Mutating a minibinder against a Rhizobium DUF982 protein

The target is a DUF982 domain-containing protein from Rhizobium, and the sequence used here may be one domain of it.

Target sequence: MGSVINVGFSLIWETPVVIHKGDFCTRAIDGPREALRYLQRDFGRRSGQLYWSAVYSCMMALRYRSAPELARKYFIIACGSARIDVD

Starting binder, 90 residues: MNRLLEIGERRIIESNGYSALVRLLTATIVEVYIAKGPASEPGLFDNLDSNPYSFLHEFPASLTEDELRAEVERLVANAIELVAEHEAEQ

Folding the sequences together gives this model.
């Protein structure tokens, strides 16, 4: 008898954040895990209050499996503060 | 018995060789600064603009005073842990 409940779902946002790099390059970030990877690997300026707020909220969403939309909010704010064009 | 945290009120909490300055910016948004050193150190938080570790966090508007206090304490503990881990990797 297999599992009745699928517990393998990652935390995902109802709406991904779409990052635009120039006219022809886009990247869809669909949740706190991918957002944290982007913040730690691909973010040019990894410092400042808004950056750490995004890192903190993404890590807490993953650690406690809660509040993914708060993490999305702070991720968008961090991108805006770094002049990264997002939808 | 701790008082309700007022907007603009500063609170300094020490843990694990780090200190956190916490202040409430709005009814639901808190600002936290983390610095290495004891809470008794003079000038530890005199220049917040240059502090490399600062966080914003938002709490549900429905929290009671006791729930907010508990959530702030949890936030601070997690933030200090995050900063301490980050500094250990430098």
């Amino acid at each position: 008898m297999g599992s009745v409940i699928n517990v393998g779902f990652s935390l995902i946002w109802e709406t991904p954040v779409v990052i635009h790099k120039g006219d022809f390059c886009t990247r869809a970030i669909d949740g706190p895990r991918e957002a944290l990877r982007y913040l730690q690997r691909d973010f040019g300026r990894r410092s400042g209050q808004l950056y750490w707020s995004a890192v903190y909220s993404c890590m807490m969403a993953l650690r406690y499996r809660s509040a993914p939309e708060l993490a999305r909010k702070y991720f968008i704010i961090a991108c805006g503060s770094a002049r990264i064009d997002v939808d | 018995m701790n008082r309700l945290l007022e907007i603009g009120e500063r609170r300094i909490i020490e843990s694990n060789g780090y200190s956190a300055l916490v202040r409430l910016l709005t009814a639901t948004i808190v600002e936290v600064y983390i610095a290495k050193g004891p809470a008794s150190e003079p000038g530890l938080f005199d220049n917040l603009d240059s502090n490399p570790y600062s966080f914003l966090h938002e709490f549900p508007a429905s929290l009671t005073e006791d729930e907010l206090r508990a959530e702030v304490e949890r936030l601070v503990a997690n933030a200090i842990e995050l900063v301490a881990e980050h500094e250990a990797e430098q």

The site is mostly helical. It offers the target's aromatic W52, Y56, Y64 and Y74, nonpolar M59, M60 and L70, polar Q49 and S53, and positively charged R63 and K73. The starting binder meets it mainly through strand 4 and helix 1.

All structures and binding changes here come from a computer model's assessment of each variant, not from measurement. Each variant is made from, and compared with, the incumbent, meaning the best design so far.

1. What happens when E31->N puts a shorter, neutral side chain on the binder's strand 3? Prediction: the variant scores far below the starting design. E31 hydrogen-bonds to target Q49, whereas with asparagine the binder cannot be placed reliably on the target. Glutamate's reach or charge may be needed for that bond.

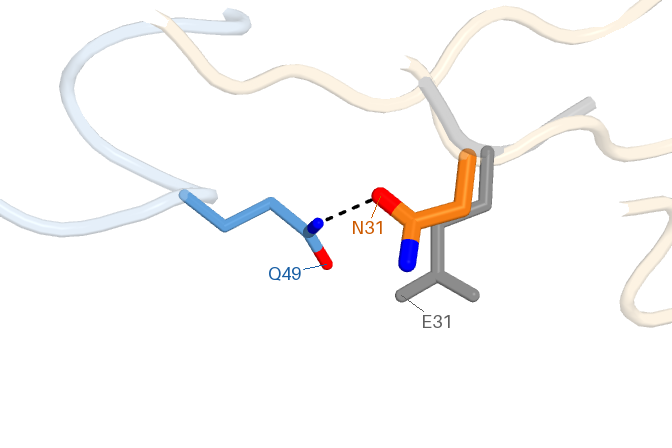
E31->N beside target Q49, with the old side chain gray, the new one orange and the target's residues blue. The close-ups each come from a single predicted structure, whose polar contacts are dashed; a bond that most other predictions lack is treated as absent in the text.

2. Can E81->D, in helix 1, do the same job with the same charge? Prediction: affinity falls sharply. Binder E81 forms a salt bridge with target R63, but aspartate has no lasting contact with the target. Being one methylene shorter, it probably leaves its charge out of range.

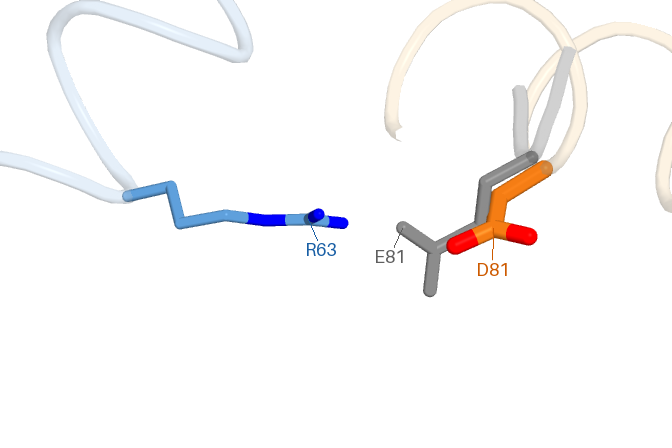
E81->D shown with target R63.

3. What does an aromatic ring do on strand 4, through S54->F? Prediction: the complex is strongly destabilized. The binder's serine both touches target Q49 and hydrogen-bonds to it, while the variant has no trustworthy bound arrangement. Phenylalanine removes the hydroxyl and adds bulk, and either could be responsible.

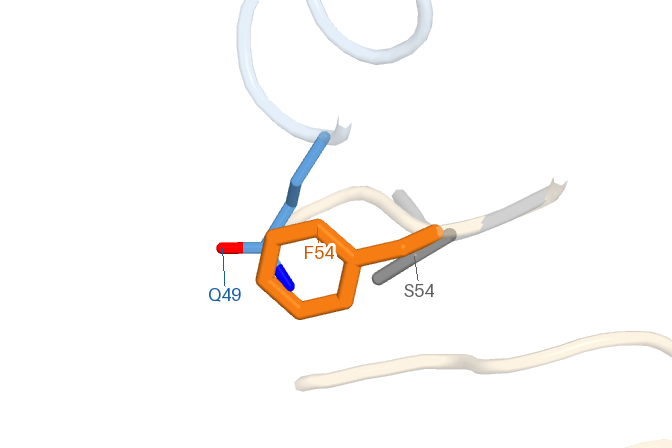
S54->F near target Q49, with the variant laid onto the earlier design's pose.

4. Does the polar swap L56->Q suit strand 4, where it faces target Q49? Prediction: it scores below the incumbent. Binder L56 rests against target Q49 and Y74 and makes a backbone hydrogen bond with S53. Glutamine keeps the Q49 and S53 contacts and adds a hydrogen bond to Q49, but loses Y74. The new bond apparently does not repay the lost nonpolar packing.

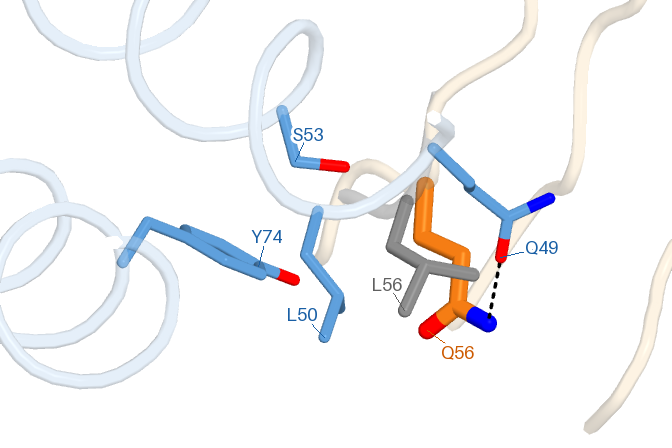
L56->Q among target Q49, L50, S53 and Y74.

5. How does L75->F fare, setting a ring on helix 1 opposite target Y56? Prediction: affinity falls a long way. Leucine and phenylalanine both contact Y56, so the ring finds no new partner, and elsewhere binder L56 loses target Y74. The extra bulk may shift how the binder sits.

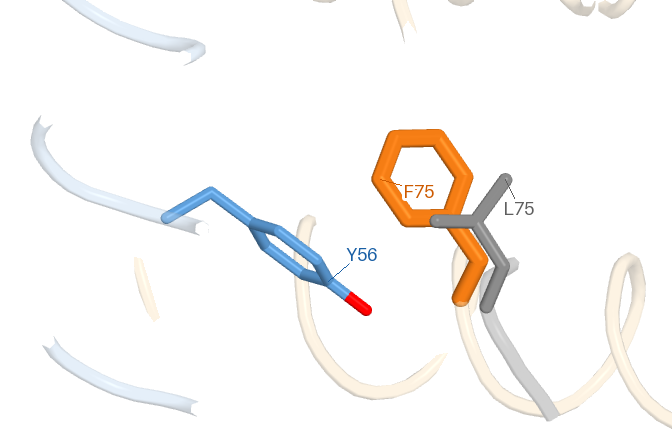
L75->F next to target Y56.

6. Does A20->L matter, at a strand 2 position with no steady hold on the target? Prediction: it greatly stabilizes the complex, and this variant becomes the incumbent. Leucine has no lasting target contact either. Elsewhere, binder R74 now meets target M60, while binder L75 eases away from target Y56. The larger side chain may adjust the binder's own packing, but the contacts do not establish a cause.

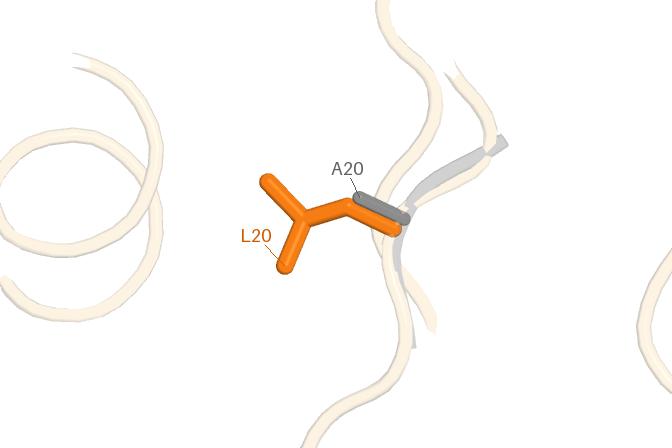
A20->L, with no target residue close enough to be drawn.

7. With L20 carried forward, what follows from adding a positive charge to strand 1 by S15->R? Prediction: affinity rises, and the incumbent now carries both R15 and L20. Neither serine nor arginine engages the target consistently, so the contacts leave this gain unexplained.

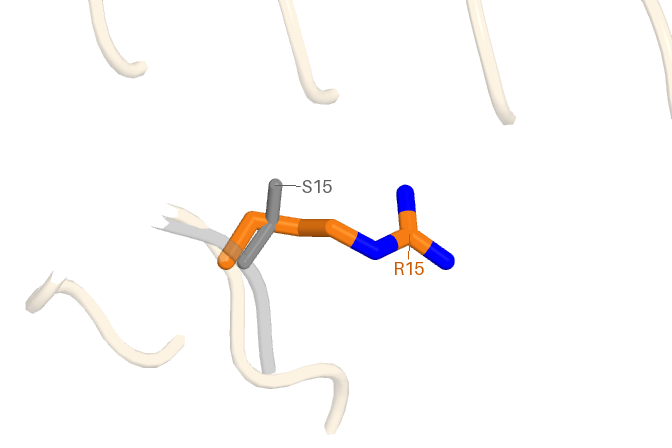
S15->R, with no target residue near enough to appear.

8. What comes of trading charge for aromatic surface with E58->Y on strand 4? Prediction: the variant scores far below the incumbent. Binder E58 lies against target L70 and Y74, forms a salt bridge with K73 and hydrogen-bonds to Y74. Tyrosine retains only L70. Binder N78 gains packing against target M59 and R63, while binder S54 loses its packing against Q49. The missing polar links at position 58 are a likely cost.

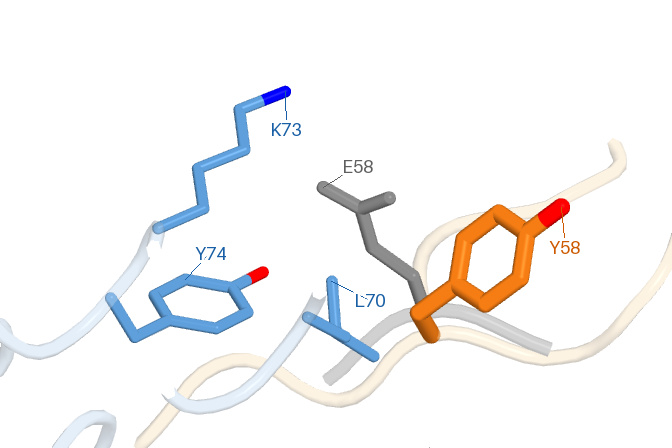
E58->Y with target L70, K73 and Y74.

9. How does a small polar residue serve in helix 1, with L75->S? Prediction: it destabilizes the complex. The incumbent's L75 only grazes target Y56. Serine hydrogen-bonds to that tyrosine, as binder H57 now does too, so the contacts alone do not explain the decline. Serine favors helices less than leucine does, and since phenylalanine also loses, a medium-sized aliphatic residue may fit best.

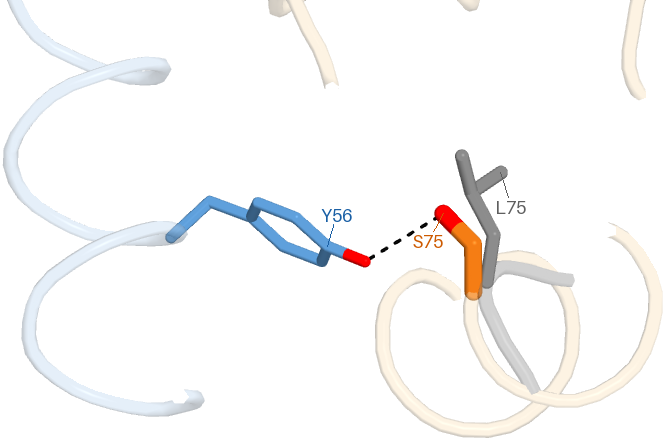
L75->S beside target Y56.

10. Can L56->N, an amide close to leucine in size, stand in on strand 4? Prediction: affinity falls steeply. Asparagine keeps the backbone bond with target S53 and the contact with Y74, but gives up Q49. Binder S54 also stops packing against Q49, and binder E58 loses its hold on Y74, though binder N78 picks up target M59. Both amides tried here shed part of leucine's packing, suggesting that its branched, nonpolar shape helps span Q49 and Y74.

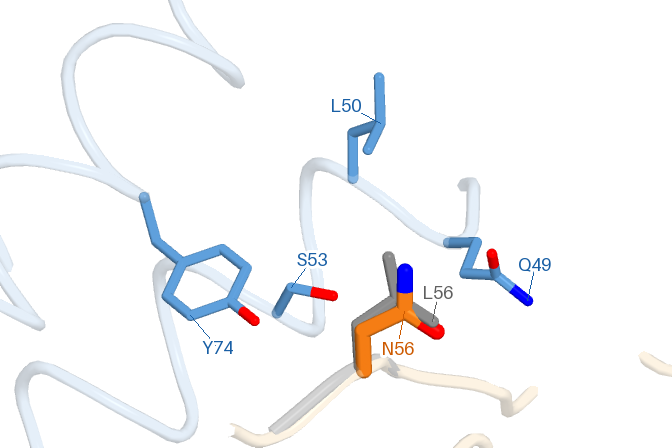
L56->N among target Q49, L50, S53 and Y74.

11. What about L56->P, which keeps that position nonpolar? Prediction: the complex is heavily destabilized. Leucine's contacts with target Q49, S53 and Y74 give way to a binder whose placement is uncertain. Proline lacks a backbone NH and tends to distort strands, so it may disrupt the bond with S53 as well as the packing.

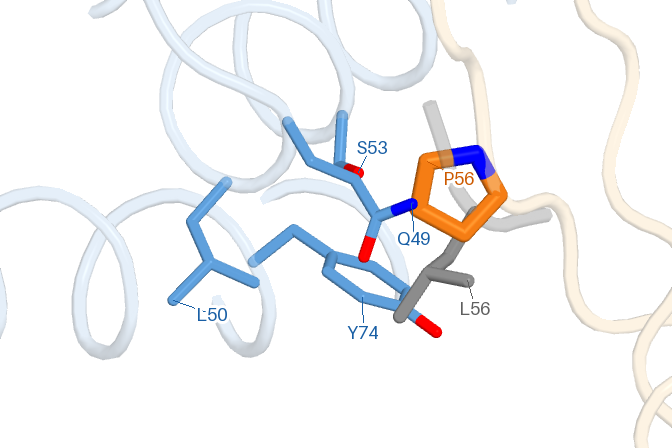
L56->P laid onto the earlier design's pose, with target Q49, L50, S53 and Y74.

12. What is the effect of L82->A, a small, helix-friendly replacement in helix 1? Prediction: it scores far below the incumbent. Binder L82 nestles among target W52, V55, Y56 and M59, of which alanine reaches only M59. Binder E58 also loses target Y74 and binder R74 loses M60, although binder L75 regains Y56. A methyl group seems too small to fill this hydrophobic patch.

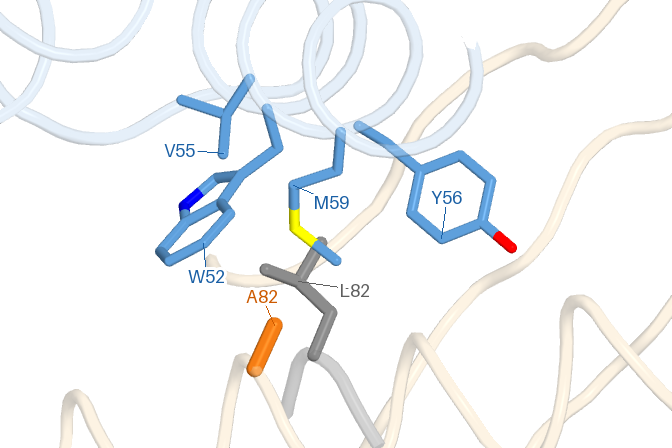
L82->A with target W52, V55, Y56 and M59.

13. Is one ring as good as another on strand 4, as in F55->H? Prediction: there is a large fall in affinity. Binder F55 sits against target W52, S53 and Y56, whereas the histidine variant yields no dependable binding geometry. A smaller, more polar ring is probably a poor partner for those aromatic side chains.

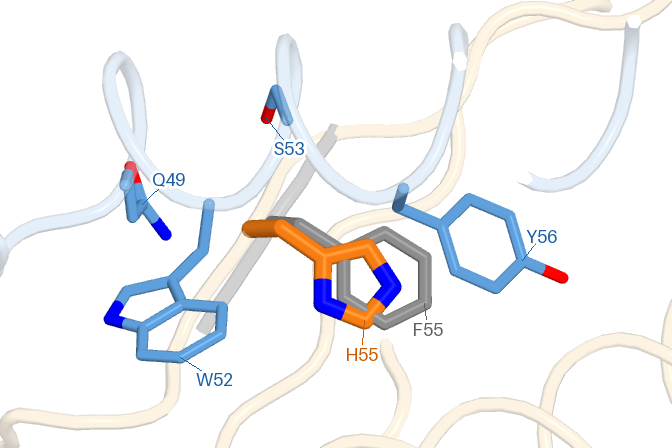
F55->H with target Q49, W52, S53 and Y56.

14. How does N78->F do in helix 1, where it faces methionines and tyrosines? Prediction: it severely destabilizes the complex. Binder N78 touches target Y56, M60 and Y64 and hydrogen-bonds to R63 and Y64. Phenylalanine touches Y56, M59, M60 and R63 but makes neither bond. Binder H57 and L75 gain interactions with Y56, while binder E58, R74 and L82 lose packing against target Y74, M60 and V55, respectively. The spot appears to favor a compact side chain that can hydrogen-bond.

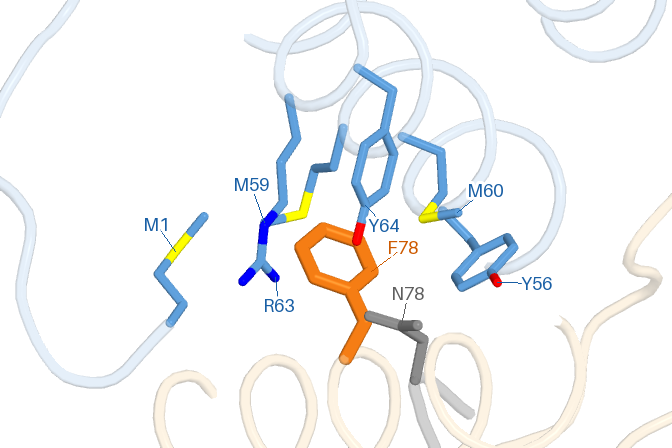
N78->F with target residues including Y56, M59, M60, R63 and Y64.

15. Back on strand 4, what does the small hydroxyl of E58->S offer? Prediction: the variant scores below the incumbent. Serine preserves the contact with target L70 and the hydrogen bond to Y74, but loses the K73 salt bridge and the packing against Y74. Keeping that hydrogen bond may be why it costs less than tyrosine does.

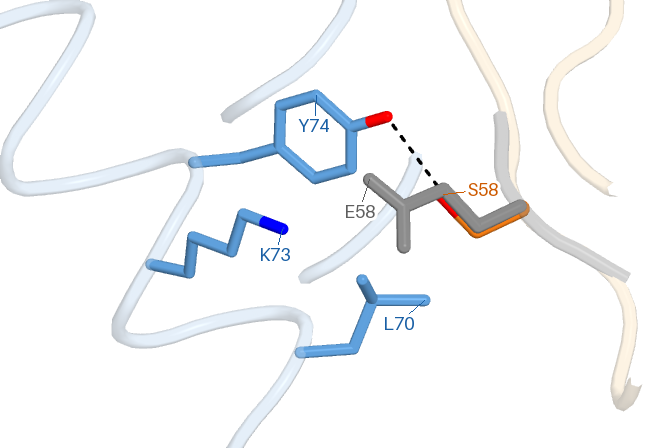
E58->S with target L70, K73 and Y74.

16. What if Y33->E places a carboxylate on strand 3, at the edge of the interface? Prediction: affinity falls. Binder Y33 just brushes target Q49, and glutamate finds no regular partner. Binder R74 and L82 lose target M60 and V55, respectively, while binder L75 regains Y56. The effect may be indirect, with tyrosine supporting the binder's fold.

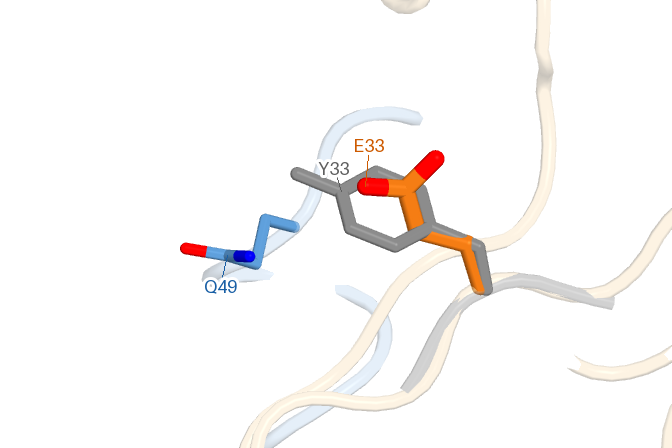
Y33->E near target Q49.

17. How does S54->Y fare, bringing strand 4 a ring that carries a hydroxyl? Prediction: it scores far below the incumbent. Serine fits against target Q49 and hydrogen-bonds to it, but with tyrosine the model cannot settle on how the binder docks. Phenylalanine behaves alike, which suggests that the position has little room for a ring, with or without a hydroxyl.

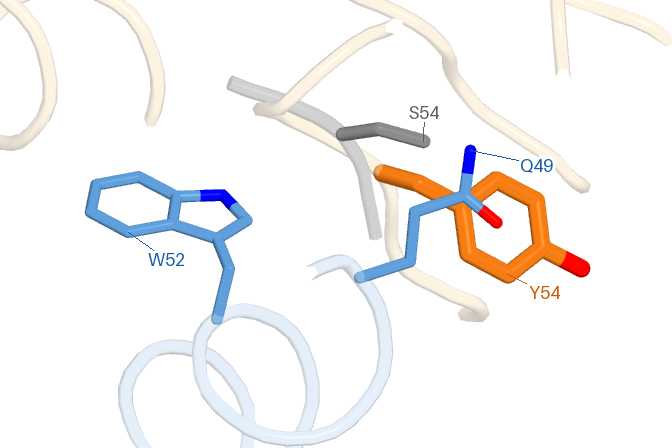
S54->Y laid onto the earlier design's pose, with target Q49 and W52.

The best design overall is variant 7, carrying S15->R + A20->L. Its predicted affinity is far above that of the start, and its interface is modelled with confidence.

Final binder: MNRLLEIGERRIIERNGYSLLVRLLTATIVEVYIAKGPASEPGLFDNLDSNPYSFLHEFPASLTEDELRAEVERLVANAIELVAEHEAEQ

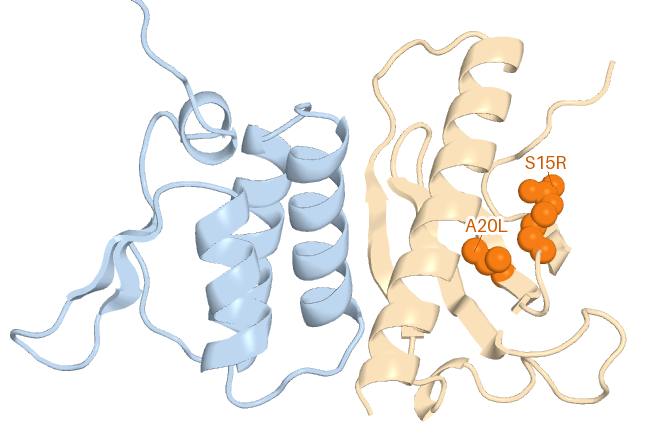
The whole final complex, with the target pale blue, the binder pale orange and the side chains that differ from the start as orange spheres.

What, then, does this target want from a binder? Along the binder's strand 4, the predictions favor a small hydrogen-bonding residue at 54 for target Q49, a nonpolar ring at 55 for W52 and Y56, leucine at 56 to span Q49 and Y74 with its backbone available to S53, and glutamate at 58 for K73 and Y74. On strand 3, they favor glutamate at 31 to reach Q49. In helix 1, they favor asparagine at 78 for target R63 and Y64, glutamate's full length at 81 for R63, and leucine at 82 for the patch of W52, V55, Y56 and M59.

Away from the main contacts, the predictions prefer binder R15, L20, Y33 and L75, possibly for their effects on the binder itself. They argue against shortening the side chains that reach polar partners, putting rings at 54, 58, 75 or 78, making 55 or 56 more polar, placing proline at 56, and shrinking 82.